Fitting a nanobody to a Listeria acyl carrier protein

How does a binder cover an oily patch of protein when charged groups sit right beside it? This largely helical site on an acyl carrier protein from Listeria mixes isoleucines and valines with aspartates, glutamate and lysines. Burying hydrocarbon is generally favorable, but taking water away from a charge is costly unless a polar partner replaces it.

The target sequence is: MDNLKGQQVFLTLKEFIVDIIGEDVAEFIEIAPSSRFVQDLEMDSIQIVVFAEKVKKEYDMSTKFVGWISKKSMRKIMNMTVGDVVEFIVHKQ

The starting binder is a 120-residue nanobody: QVQLQESGGGLVQPGGSLRLSCAASGSTFGISPMGWYRQDPGKGRELVALITSSGLMLYAGSVKGRFTISRDNAKNTVYLEMSSLKPEDTAVYYCNAVDIGKGGGRREFWGQGTQVTVSS

Predicted structure:
């Protein structure tokens, strides 16, 4: 993720994640584009849907984002990274 | 403090339908995701469906296409329309409501559960 737009989106998503997991927890983990929501950030389904709602509201992505998430198998969601969401947002425009 | 009241469970034949309701009362401001979990004897609770206040929905793969979650924000009530019910859907269904506050604070509320039994 080397372009300026992608970097700006990542920082916004990181802020959402910190708001959800809390600053105390965020001090002990790395939040990077390669971070997986489930395996690395240890987010549960509730935290993930709250994150998805923040993304939907921020980027006005109600149809495309919900459709994208809804098509993924549970295994693919478990391996999803923050960078995957950044790329989706950047390419959706 | 938030209280959740489930209703609509019962006994139904395979292929049948049920509609579960869950009404939230009390200090409901800030509650966004609500939904349903279910529990078989000897297993932990598994997610069935979640819905946010803005209508974003998540379903477990085993119920997708058969169950529909919906929400009435004015009544603070969430519904689960269950169709094409199978014996493996037999479980206690629990309503869940969550508010994740700033700083990672998490308020989580559960109903007492409603039994759904699918049997011939």

Every structure and binding outcome here comes from computation, with nothing measured in the lab. Residues are numbered sequentially along each chain, without an antibody numbering scheme. Substitutions are always in the binder, and each trial is made from the running best and compared with it.

In the starting model, all three binding loops, CDR1 to CDR3, meet the target. CDR1 and CDR2 lie against the helix bearing target V49, V50 and E53, while CDR3 reaches target D19, I20, D44 and I46.

Trial 1. What does L56V/I100M do? In CDR2, L56 rests against target V49, A52 and V66, and in CDR3, I100 meets target I20, Q47 and V50.

Result: The pair is predicted to strengthen binding and becomes the running best. V56 keeps target V49 and A52 and trades V66 for E53 and K56, while M100 retains only target V50. The shorter valine may let CDR2 settle closer to the helix, though this trial cannot separate the two substitutions.

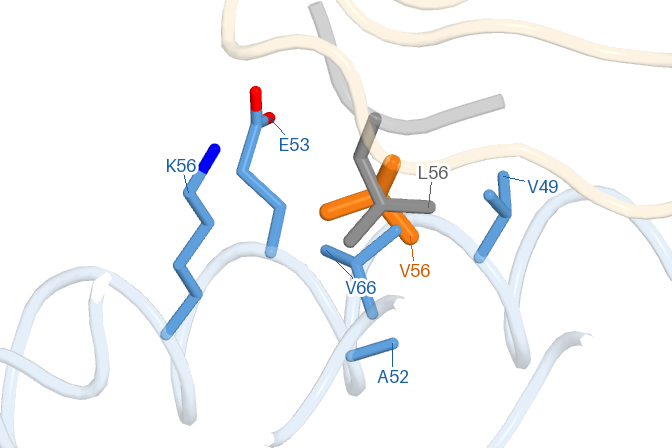
L56V is shown with the old side chain in gray, the new one in orange, and target V49, A52, E53, K56 and V66 in blue. Throughout, dashed lines are the polar contacts of just the one model drawn; a bond that most other predictions lack is treated as absent in the text.

Trial 2. How does T52Y fare? This CDR2 threonine lies against target V49 and E53 and hydrogen bonds to the glutamate.

Result: It is predicted to weaken binding greatly, and T52 stays. The variant has no reliably modelled placement on the target. Tyrosine keeps a hydroxyl, but carries it on a large ring that probably cannot fit so close to the helix.

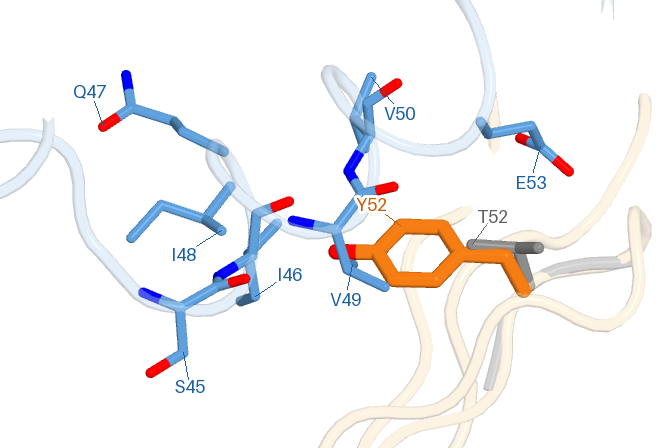
T52Y is laid onto the earlier design's pose, near target residues including V49, V50 and E53.

Trial 3. What about T52S at the same position? Serine removes a methyl group from the threonine that contacts target V49 and E53.

Result: Predicted binding is essentially unchanged, so the running best stands. S52 loses target V49 but still hydrogen bonds to E53, and binder S53 takes over from S54 as another partner for that glutamate. The methyl seems dispensable when a small hydroxyl side chain remains.

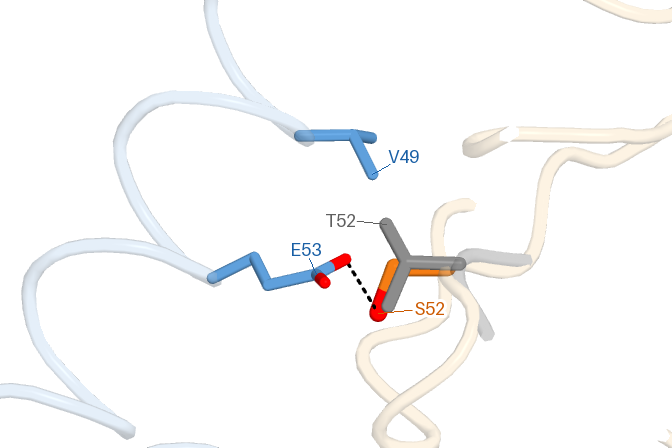
T52S is shown with target V49 and E53.

Trial 4. What happens with P33I/L50Y? P33 in CDR1 touches target I46, V49 and V50, while L50 in CDR2 covers target S45, I46 and V49.

Result: The variant underperforms badly in silico and is dropped. I33 reaches only target V49, and Y50 only target I46. Both side chains are larger yet touch less of the helix, which suggests a poorer match in shape, though either could be responsible.

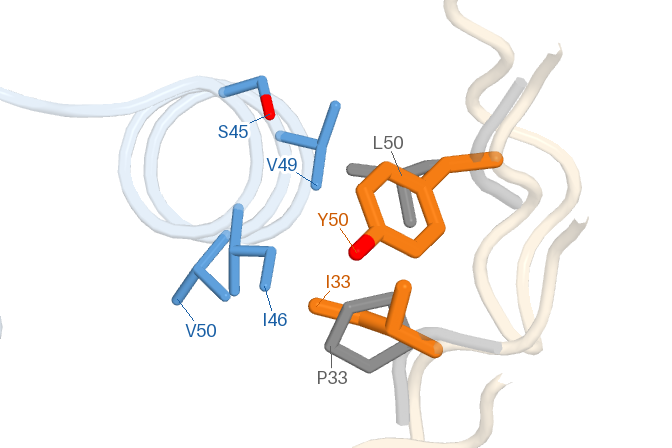
P33I/L50Y is shown with target S45, I46, V49 and V50.

Trial 5. What comes of S53T/M57T/E108Q? In CDR2, S53 only grazes target E53 and M57 has no consistent partner, while E108 in CDR3 brushes target I46.

Result: The variant performs about as well in silico and is not kept. T53 hydrogen bonds to target E53, T57 and Q108 add no contacts, and binder P33 loses target V50. The gain and loss may offset each other, or both may be small.

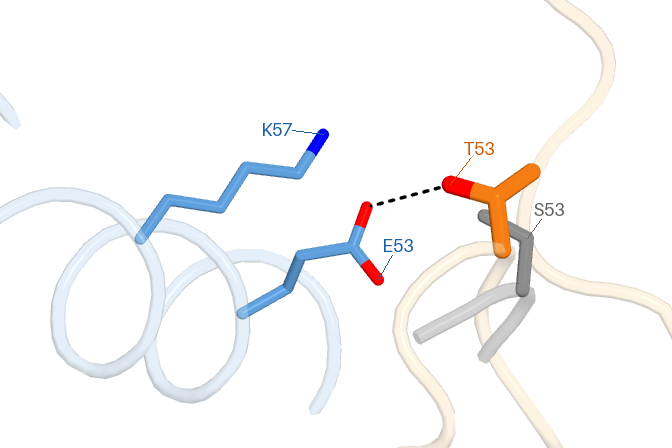
S53T is shown with target E53 and K57.

Trial 6. What does M57T do alone? The methionine makes no lasting contact with the target in the running best.

Result: Binding is predicted to stay about level, and M57 remains. This time T57 hydrogen bonds to target S70, while binder L58 and framework K64 pick up target M74 and K71, respectively. These added contacts bring no clear benefit.

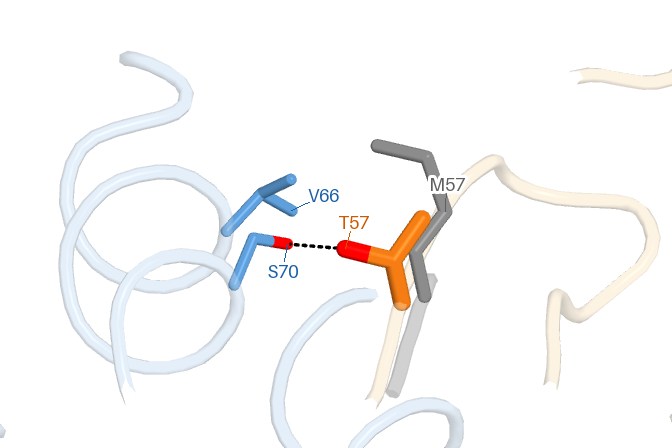
M57T is shown with target V66 and S70.

Trial 7. How does E108D compare? It shortens an acidic side chain that only skims target I46.

Result: There is no appreciable change in predicted binding, and E108 is retained. D108 has no regular contact with the target, so the original glancing touch probably contributes little.

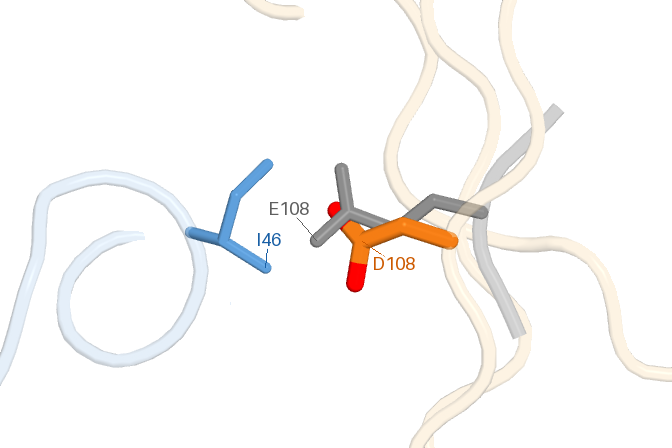
E108D is shown with target I46.

Trial 8. What is the effect of S54Y/L58K/E108S? In CDR2, S54 hydrogen bonds with target E53 and K56, and L58 leans on target S45. E108 sits at the fringe of target I46.

Result: The combination is predicted to impair binding severely and is discarded. No dependable pose emerges. A ring at 54 could crowd the helix, or a lysine at 58 could put charge near nonpolar surface. Earlier tolerance at 108 makes E108S a less likely cause, but none of the three is isolated.

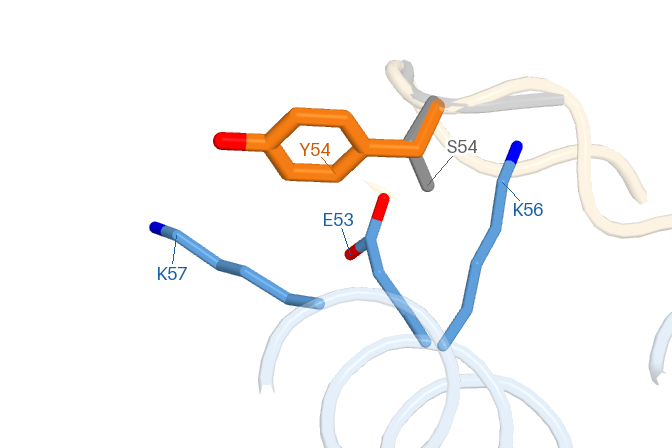
S54Y is laid onto the earlier design's pose, beside target E53, K56 and K57.

Trial 9. What does T52S/S53T/S54G do to this stretch of CDR2? T52 contacts target V49 and E53, S53 grazes E53, and S54 hydrogen bonds with target E53 and K56.

Result: It outperforms the running best in silico, and all three substitutions carry forward. S52, T53 and the backbone of G54 each hydrogen bond to target E53, and binder L58 regains target V49. Glycine's flexibility may help the loop wrap around the carboxylate. T52S and S53T each appear in earlier neutral variants, but S54G is untested alone, so the gain may need the combination.

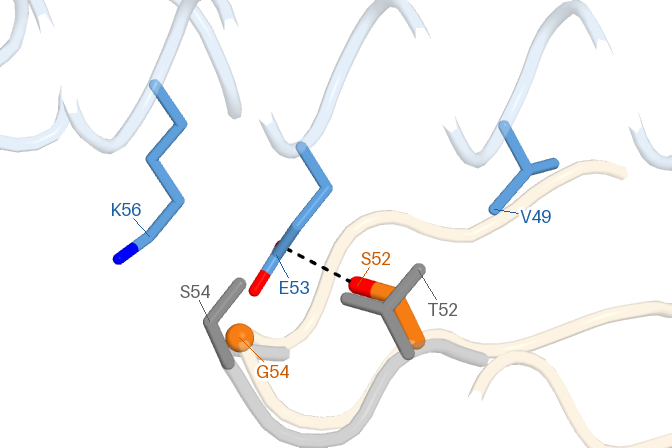
S54G and T52S are shown with target V49, E53 and K56.

Trial 10. How does S32D fare? In the running best, this CDR1 serine makes only slight contact with target V50.

Result: The substitution is predicted to improve binding and joins the running best. D32 sits close to target E53, where two negative charges would ordinarily repel. The contacts do not explain the gain.

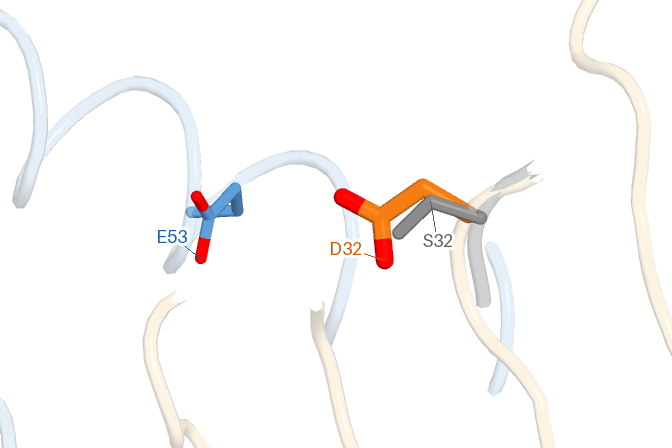
S32D is shown with target E53.

Trial 11. What follows from G104A? This CDR3 glycine lightly brushes target D19, I20, I21 and G22.

Result: Predicted binding hardly moves, and G104 stays. A104 has no persistent target contact, suggesting that its methyl is accommodated without being used.

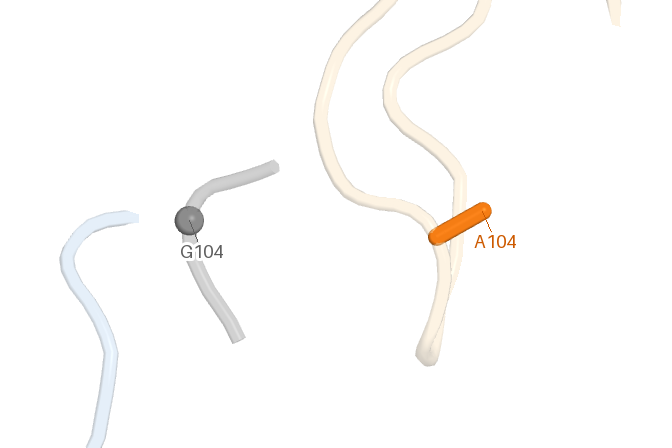
G104A is shown with the old binder laid onto the new pose and no target residue close enough to draw.

Trial 12. What about G104L/R106Q? G104 skims the target from D19 to G22, while R106, also in CDR3, forms a salt bridge with target D44 and lies against I46.

Result: Binding is predicted to weaken sharply, so neither substitution is kept. L104 finds no stable partner, and Q106 only grazes target D44, I46 and Q47. Losing the salt bridge is a plausible cause, although leucine could also disturb the loop.

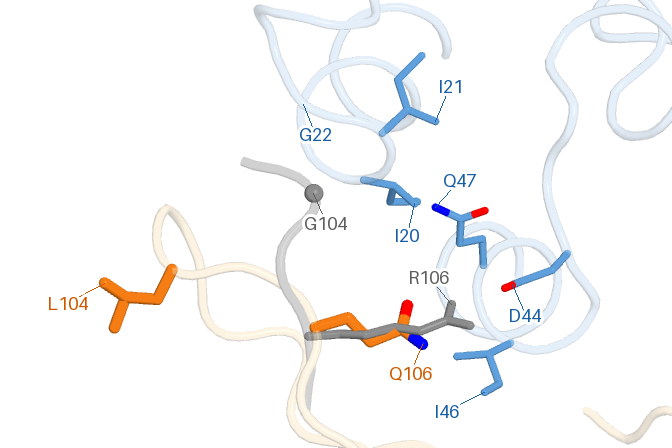
G104L/R106Q is shown with target I20, I21, G22, D44, I46 and Q47.

Trial 13. How does L58T compare? By now, binder L58 spans target S45, V49 and M74.

Result: It underperforms in silico, and leucine stays. T58 touches only target V49, and the hydrogen bonds from binder T53 to target E53 and from binder M57 to target S70 disappear. Threonine is probably too short and polar to bridge this surface.

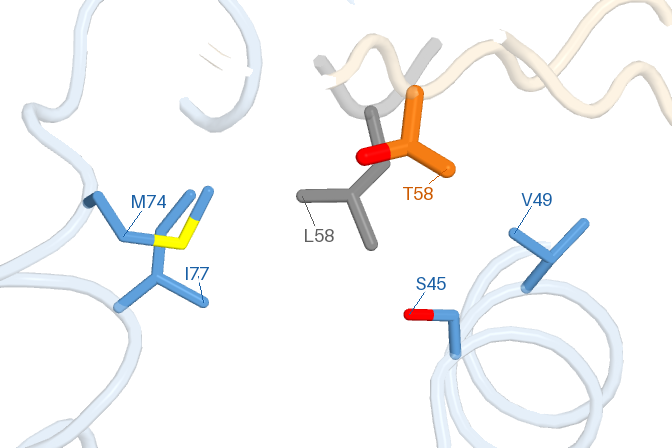
L58T is shown with target S45, V49, M74 and I77.

Trial 14. What happens with L50G/N96M? L50 covers target S45, I46 and V49, while N96 in CDR3 scarcely reaches target I46.

Result: The pair is predicted to impair binding greatly and is set aside. M96 now rests on target I46, but G50 loses the leucine's contacts. Removing that side chain likely leaves a gap that methionine cannot make up for, though N96M may carry a cost of its own.

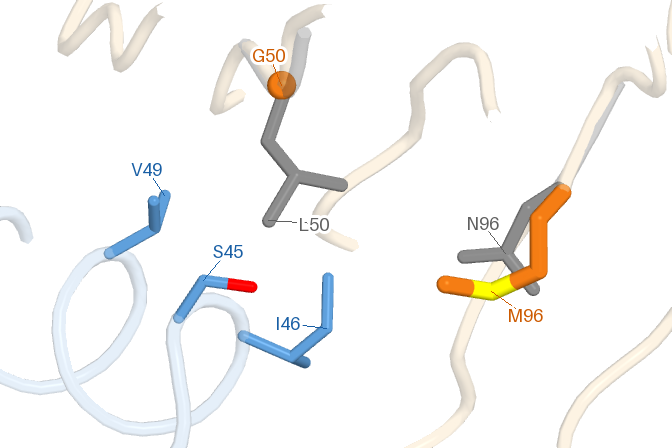
L50G/N96M is shown with target S45, I46 and V49.

Trial 15. What does V56L, a return to the starting residue, do? In the current model, V56 nestles against target A52 and I69.

Result: The reversal underperforms by a wide margin in silico, so valine remains. L56 contacts target A52, E53 and V66, while binder T53 and M57 lose their hydrogen bonds to target E53 and S70. The longer side chain appears to displace its neighbors, which supports a role for L56V in trial 1.

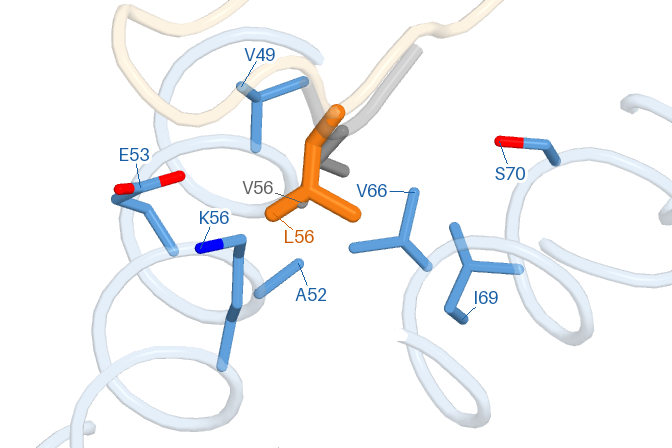
V56L is shown with target residues including A52, E53, V66, I69 and S70.

Trial 16. How does R106W fare? The arginine pairs its charge with target D44 and lays its side chain against I46.

Result: Tryptophan is predicted to weaken binding markedly, and R106 is retained. The nanobody adopts a different pose, with W106 against target I48, A52, I69 and I77. Together with trial 12, this suggests that arginine supplies an anchor that neither a neutral amide nor an aromatic ring replaces.

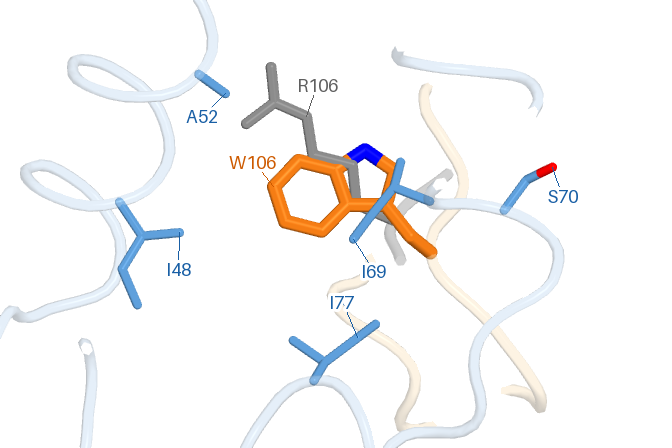
R106W is shown with the old binder laid onto the new pose, near target I48, A52, I69, S70 and I77.

Trial 17. What does E108Q do alone? It removes the charge from a residue in marginal contact with target I46.

Result: The two designs are about even in silico, and the running best stands. Q108 touches target I46 just as lightly. As with E108D, the position seems too peripheral to matter much.

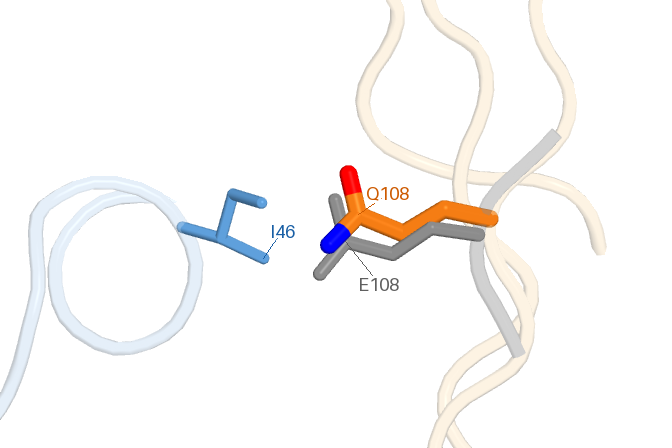
E108Q is shown with target I46.

Trial 18. What comes of L50F/G54P/V98S? L50 sits on target S45, I46 and V49, the G54 backbone hydrogen bonds to target E53, and V98 in CDR3 contacts target I46.

Result: The trio is predicted to impair binding heavily and is not adopted. Its placement on the target is uncertain, and any of the changes could contribute. Phenylalanine adds bulk, proline lacks a backbone hydrogen to donate, and serine puts a polar group beside an isoleucine.

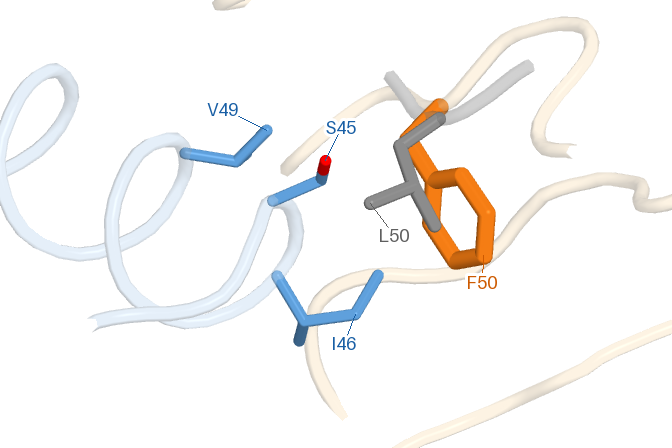
L50F is shown with target S45, I46 and V49.

The best design overall carries S32D/T52S/S53T/S54G/L56V/I100M. It far outperforms the starting nanobody in silico, and its interface is predicted with confidence.

Its sequence is: QVQLQESGGGLVQPGGSLRLSCAASGSTFGIDPMGWYRQDPGKGRELVALISTGGVMLYAGSVKGRFTISRDNAKNTVYLEMSSLKPEDTAVYYCNAVDMGKGGGRREFWGQGTQVTVSS

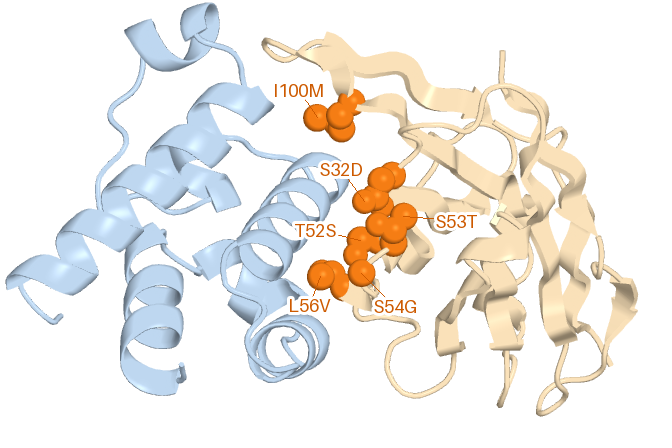
The whole final complex is shown with the target in pale blue, the binder in pale orange, and side chains that differ from the start as orange spheres.

What does this target want from a binder? The predictions favor closely fitted nonpolar side chains over its hydrophobic patch. Binder P33, L50 and V98 surround target I46, L58 bridges target V49 and M74, and a compact V56 fits against target A52 and I69. M100 covers target V50, though its own contribution is untested.

Around that patch, they favor partners for the target's acids: arginine at binder 106 for target D44, and small hydroxyl side chains at 52 and 53, followed by glycine at 54, for target E53. Aspartate at binder 32 is also favored, for reasons the contacts leave unclear. Binder M57 and K64 add hydrogen bonds along target S70 to K72, while modest changes at 57, 104 and 108 make little difference.

The predictions argue against an aromatic ring at binder 52, leucine at 56, a short polar residue at 58 and loss of the arginine at 106. Replacing L50 or putting tyrosine or proline at 54 also looks risky, although that evidence comes only from combined substitutions.